User: A tryptophan sits on a strand at the binding site of this target, a ferrous iron transporter FeoA-like domain-containing protein from Rhodospirillaceae. The binder is a 93-residue helical minibinder.

Target: MTHLSPQTSQGQTAPVTVRALPLGEAREGDVVRVITFRGGGRAVEELLAAGLTPGRVCSVAGMGPGGAVLVDFEGRRLAIGGNVARDIWVRLVGA

Starting binder: MSGLSPEELIELFAEVAEILMEISPGFALSLRIKIKLMRKNPTLENIELYLIDLIAIIDIVNDMYDDPEIKERLSIARKKAEELLRGVREKMQ

Predicted complex (target, then binder):
Amino acid sequence: MTHLSPQTSQGQTAPVTVRALPLGEAREGDVVRVITFRGGGRAVEELLAAGLTPGRVCSVAGMGPGGAVLVDFEGRRLAIGGNVARDIWVRLVGA
Amino acid sequence: MSGLSPEELIELFAEVAEILMEISPGFALSLRIKIKLMRKNPTLENIELYLIDLIAIIDIVNDMYDDPEIKERLSIARKKAEELLRGVREKMQ
């Protein structure tokens, strides 16, 4: 069980690491890029039709009960329910 | 070779999408969309971003599913993605 001051200096070549999180775990003010969706069918089709496509950059305008998320992109505002937001994977932009 | 081939990149994404179609059509669909985006604008900057996203998707799937056949196939694809990403980053230095 490793306590480490030097996080990645354990003597092995570190694999590429990507900090991805579910959109429902984002915070107000975060700028994120959509990576992928878990699940399929109608929910994903509705997200794509709304413009929340892979690669889209959004800002998180607010959080609601149950993990609901309000996102802004391209002059639009989209409300996403918590059950759907946990299936949208994003990464922080600019890190 | 010069280390960057759009066709090799697109083939890798298509292979992973095919694997993922049996697990989650949403994961597969997001990769197919990235293939379309790469064909439209295959800059080094975009290729780096898409490779990072591919690796992230593989890692997300591996955390969610304990299918050793799927893990083995994704492991091969992940190694290819890491190699391509390293090459892209070296060209950007």
């Amino acid at each position: 069980m490793t306590h480490l001051s030097p996080q990645t200096s354990q003597g092995q070549t570190a694999p590429v690491t990507v900090r991805a999180l579910p959109l429902g775990e984002a915070r107000e003010g975060d700028v994120v890029r959509v990576i992928t969706f878990r699940g399929g069918g109608r929910a994903v089709e509705e997200l794509l039709a709304a413009g929340l496509t892979p690669g889209r950059v959004c800002s998180v305008a607010g959080m609601g009960p149950g993990g609901a998320v309000l996102v802004d992109f391209e002059g639009r505002r989209l409300a996403i329910g918590g059950n759907v937001a946990r299936d949208i994977w994003v990464r922080l932009v600019g890190a | 070779m010069s280390g960057l081939s759009p066709e090799e990149l697109i083939e890798l994404f298509a292979e992973v999408a095919e694997i993922l179609m049996e697990i989650s059509p949403g994961f597969a669909l997001s990769l197919r969309i990235k293939i379309k985006l790469m064909r439209k604008n295959p800059t080094l900057e975009n290729i780096e971003l898409y490779l990072i996203d591919l690796i992230a998707i593989i890692d997300i799937v591996n955390d969610m599913y304990d299918d050793p056949e799927i893990k083995e196939r994704l492991s091969i694809a992940r190694k290819k993605a890491e190699e391509l990403l390293r090459g892209v980053r070296e060209k950007m230095q």

How should I read the substitutions?

Model: All structures and binding outcomes here are predictions from modeled complexes, not measurements. Substitutions are in the binder, and the residues they contact are the target's. Each design is compared with the parent sequence, the best so far.

User: Take F to L at position 27 and M to V at 64. F27 lies against target T36, F37 and R38, and M64 against R38 and W89. How does this compare with the parent?

Model: Predicted binding falls far short. No reliable complex emerges, perhaps because both smaller side chains cover less surface.

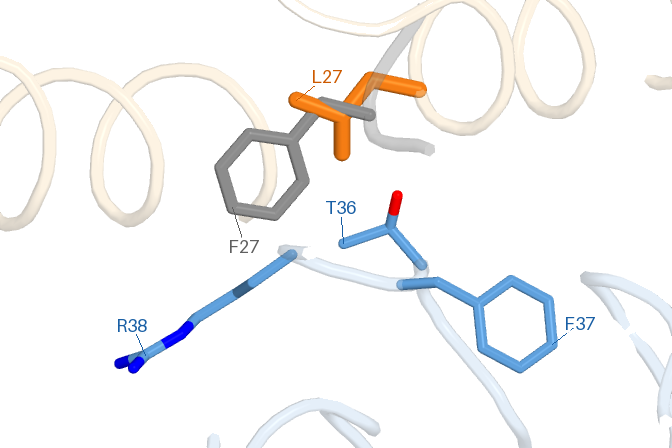
F to L at 27 beside target T36, F37 and R38, with the old side chain gray, the new orange and the target blue. Throughout, dashed lines are the polar contacts of just the one model drawn; the text goes by what most predictions agree on, which may be fewer bonds.

User: S30 hydrogen-bonds to target T36 and touches P54; L85 touches V16. What affinity change is expected from S to K at 30 and L to A at 85?

Model: A large decrease, with no dependable binding arrangement. Lysine may crowd a snug spot, or alanine leave a gap.

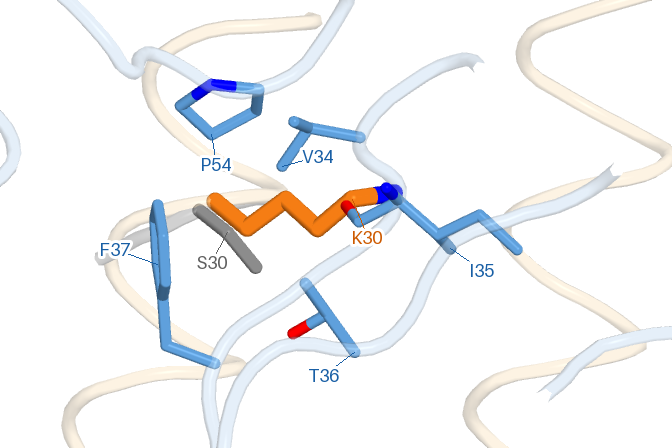
S to K at 30, overlaid on the earlier pose, near target T36 and P54.

User: I60 meets target W89, and R78 hydrogen-bonds to V16's backbone. I to L at 60 and R to L at 78: gain, loss or wash?

Model: A large predicted loss. The placement becomes uncertain, so contacts cannot identify the cause.

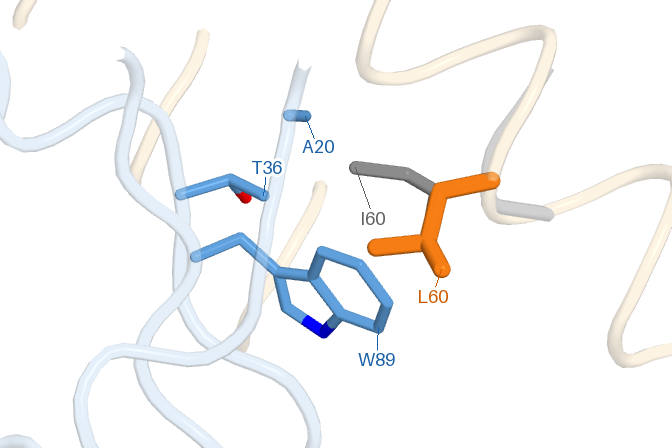
I to L at 60, overlaid on the earlier pose, near target A20, T36 and W89.

User: I33 rests on target L48 and P54. Which way does I to W at 33, with R to Y at 78, push binding?

Model: Predicted binding stays put. W33 adds target T53, while Y78 loses the V16 bond. That bond may be dispensable, or the changes may cancel.

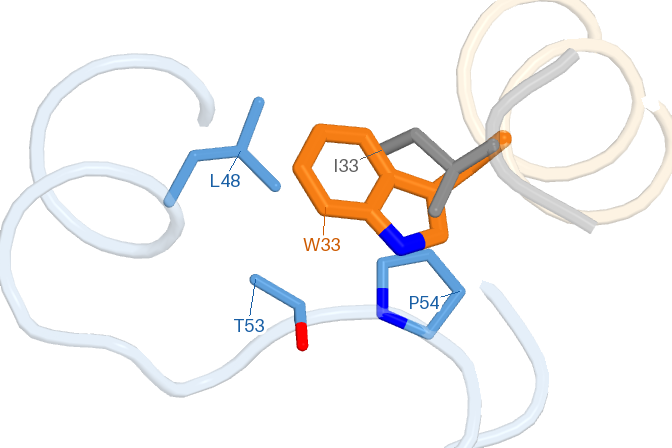
I to W at 33 beside target L48, T53 and P54.

User: E18 makes no lasting contact, and K34 grazes target V34, I35, P54 and G55. Might E to D at 18 and K to Y at 34 bind more poorly?

Model: No, predicted binding is far better, and this becomes the parent. Y34 lies against P54 and hydrogen-bonds to I35's backbone, plausibly suiting a spot that offers both a nonpolar ring and polar groups. D18 stays off the interface, making tyrosine the likelier contributor, though neither is tested alone.

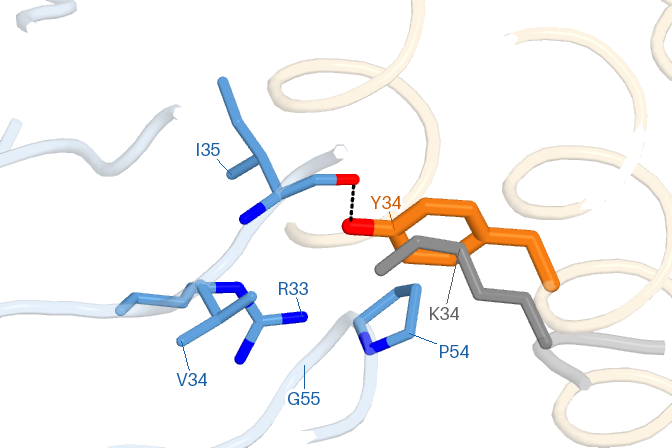
K to Y at 34 near target V34, I35, P54 and G55.

User: F27 also bonds backbone to backbone with target F37, and L85 touches V16. Does F to W at 27, with L to P at 85, lose or gain affinity?

Model: It loses a great deal in the prediction. W27 keeps its neighbors but not that bond, P85 leaves V16, and binder Y34 loses its hydrogen bond. Proline probably disturbs the fourth helix.

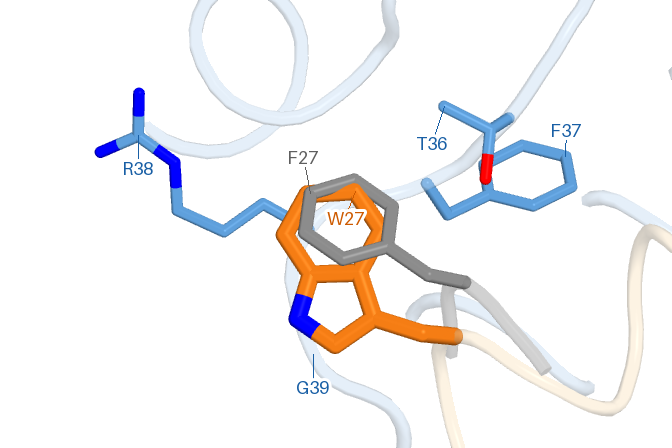
F to W at 27 beside target T36, F37 and R38.

User: I23 has no stable contact, and loop residue S24 now just brushes target R38. How does I to L at 23, with S to N at 24, compare?

Model: It is predicted to outperform the parent and replaces it. L23 stays clear of the target, while N24 rests on R38 and hydrogen-bonds to G39's backbone. The longer amide may secure this edge.

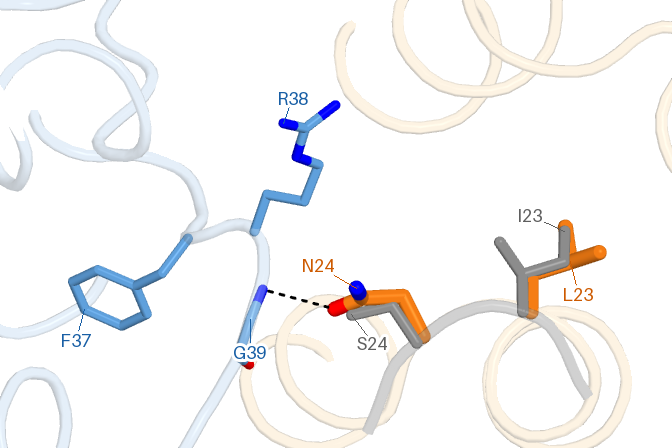
S to N at 24 and I to L at 23 near target F37, R38 and G39.

User: D63 lacks a consistent contact, while M64 meets target R38 and W89. What change is expected from D to M at 63 and M to F at 64?

Model: None to speak of, so the parent stands. M63 reaches W89 and F64 keeps both partners, but the extra contact brings no evident net benefit.

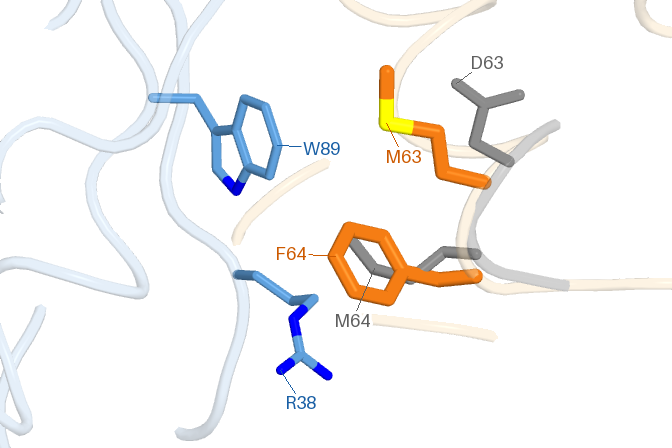
M to F at 64 and D to M at 63 beside target R38 and W89, with the old binder overlaid on the new pose.

User: G26 bonds backbone to backbone with target G39, and E82 touches V16. G to V at 26 and E to V at 82: gain, loss or wash?

Model: A large predicted loss. V82 keeps V16 and V26 meets F37, but binder positions 24, 26 and 27 all lose their hydrogen bonds. Valine probably blocks the close approach glycine allows.

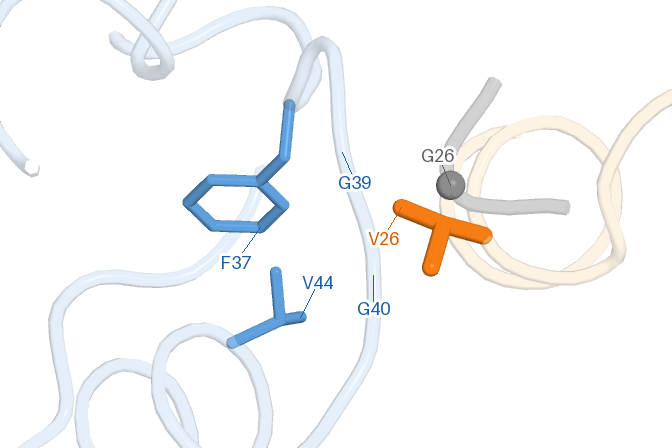
G to V at 26 near target F37, G39, G40 and V44.

User: D53 touches target I35 and forms salt bridges with R33 and R91. Where does D to P at 53, with E to G at 82 beside V16, send binding?

Model: Sharply downward in the model. The bridges vanish, and P53 and G82 only skim I35 and V16. Both residues tend to destabilize helices, which may matter more than the lost charges.

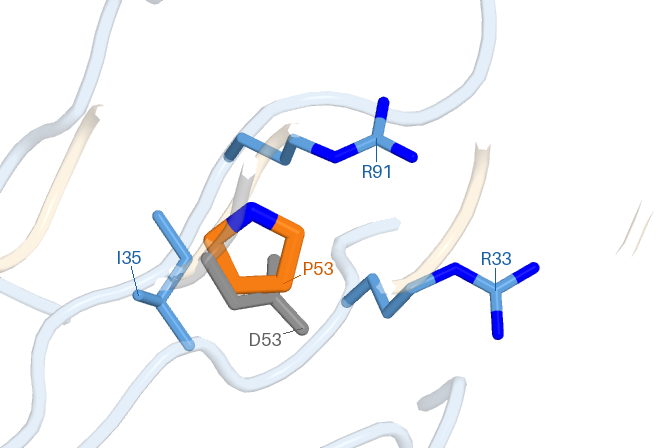
D to P at 53 near target R33, I35 and R91.

User: I60 now touches target A20 and W89. Might I to V at 60, with F to W at 27 against T36, F37 and R38, bind more poorly?

Model: Yes, poorer binding is expected. V60 loses A20, and although W27 hydrogen-bonds to F37's backbone, binder N24 and G26 release G39. The larger ring may displace that segment.

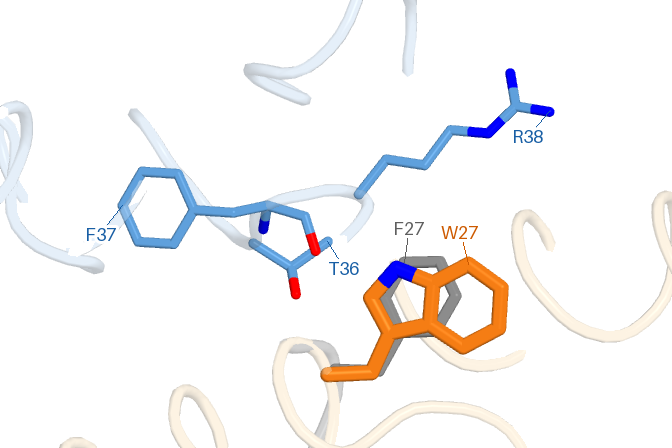
F to W at 27 against target T36, F37 and R38.

User: N24 holds target R38 and G39, and P25 grazes G39. Does N to A at 24, with P to R at 25, lose or gain affinity?

Model: It is predicted to lose. A24 scarcely reaches R38, R25 finds no partner, and both hydrogen bonds to G39 disappear. The amide and proline's rigidity may both help position the second helix's start.

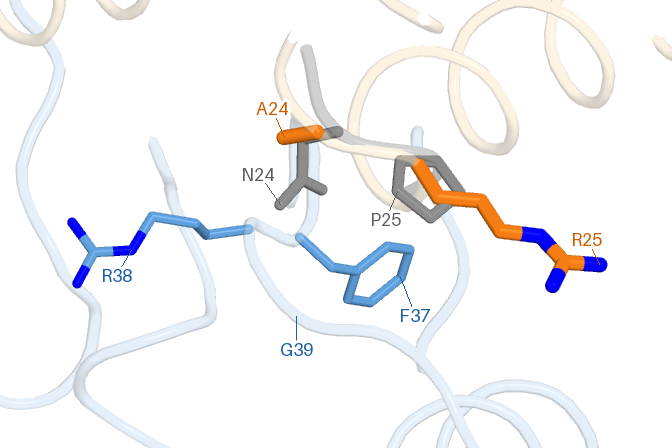
N to A at 24 and P to R at 25 near target F37, R38 and G39.

User: D53 bridges target R33 and R91, while D63 has no regular partner. How does D to A at 53, with D to M at 63, compare?

Model: It outperforms the parent in the prediction and is carried forward. A53 only brushes I35, M63 meets W89, and binder Y34 adds bonds to the backbones of target V34 and G55. The salt bridges appear dispensable, and alanine suits a helix. M63 also appeared in a neutral design, so credit remains uncertain.

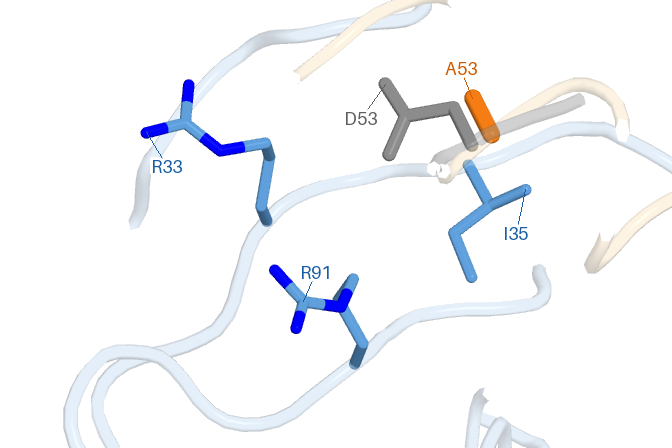
D to A at 53 near target R33, I35 and R91.

User: I57 covers target I35 and T36, and E82 touches V16. What is expected from I to V at 57 and E to F at 82?

Model: A decrease in affinity. V57 loses I35. F82 adds P15, but binder I55 and R78 let go of V16, suggesting that bulk shifts this edge.

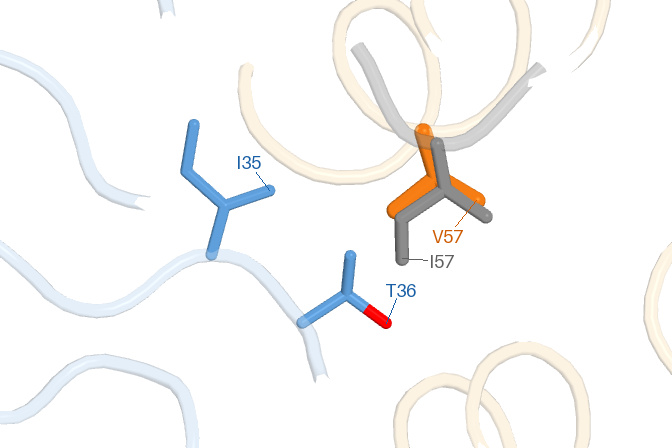
I to V at 57 beside target I35 and T36.

User: A28 is off the interface, and L49 touches target R33. A to G at 28 and L to T at 49: gain, loss or wash?

Model: A predicted wash, leaving the parent in place. G28 stays off the target and T49 still meets R33, so leucine seems unnecessary there.

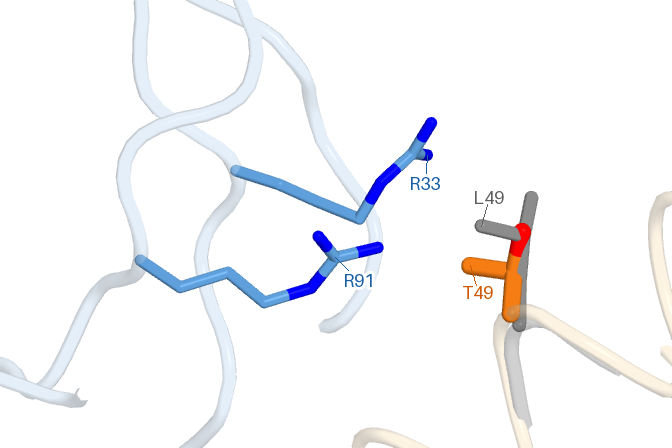
L to T at 49 near target R33 and R91.

User: R78 and E82 both contact target V16. Which way does R to W at 78, with E to W at 82, move binding?

Model: Downward, by prediction. Neither tryptophan settles on the target, and binder I55 and L85 also lose V16. The two rings may be too bulky together.

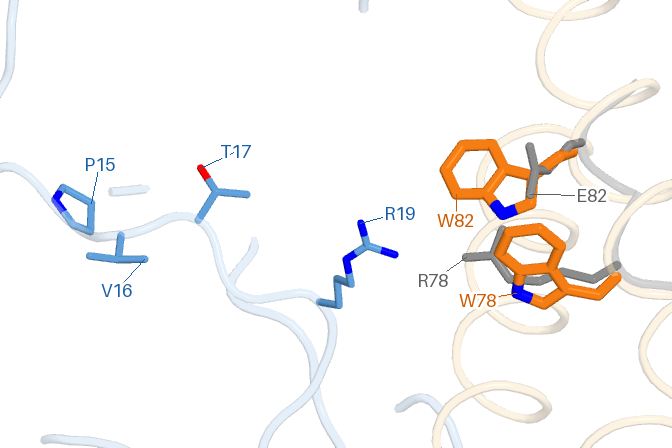
R to W at 78 and E to W at 82 near target P15, V16, T17 and R19.

User: Which design is best overall, and what does this target want?

Model: The best carries D18, L23, N24, Y34, A53 and M63, and is predicted to bind far better than the start.

Final binder: MSGLSPEELIELFAEVADILMELNPGFALSLRIYIKLMRKNPTLENIELYLIALIAIIDIVNMMYDDPEIKERLSIARKKAEELLRGVREKMQ

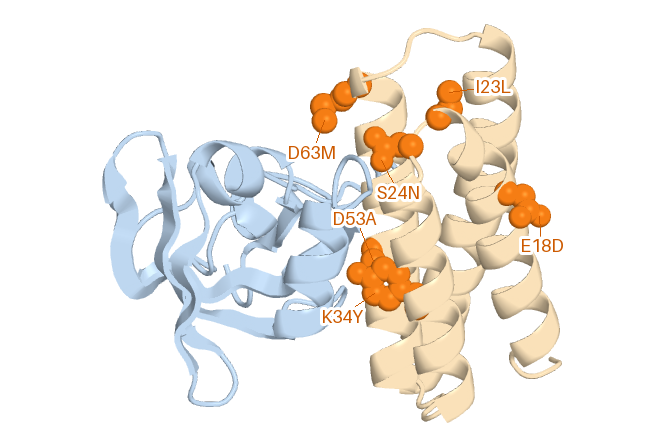
The final complex, with the target pale blue, the binder pale orange and changed side chains as orange spheres.

Although substitutions always came in pairs, the predictions favor a close fit along target T36 to G39: binder asparagine at 24, glycine at 26, phenylalanine at 27 and a small polar serine at 30. They favor tyrosine at 34, lying on target P54 and bonding to nearby backbone.

Nonpolar binder side chains cover the rest: I55 and L85 on target V16, I57 on I35, and I60 and M63 on W89. Positions 33, 49 and 64 allow some variation, and 53 needs no negative charge. The predictions argue against proline within helices, bulk at 26 or 82, and shortening the isoleucines at 57 and 60.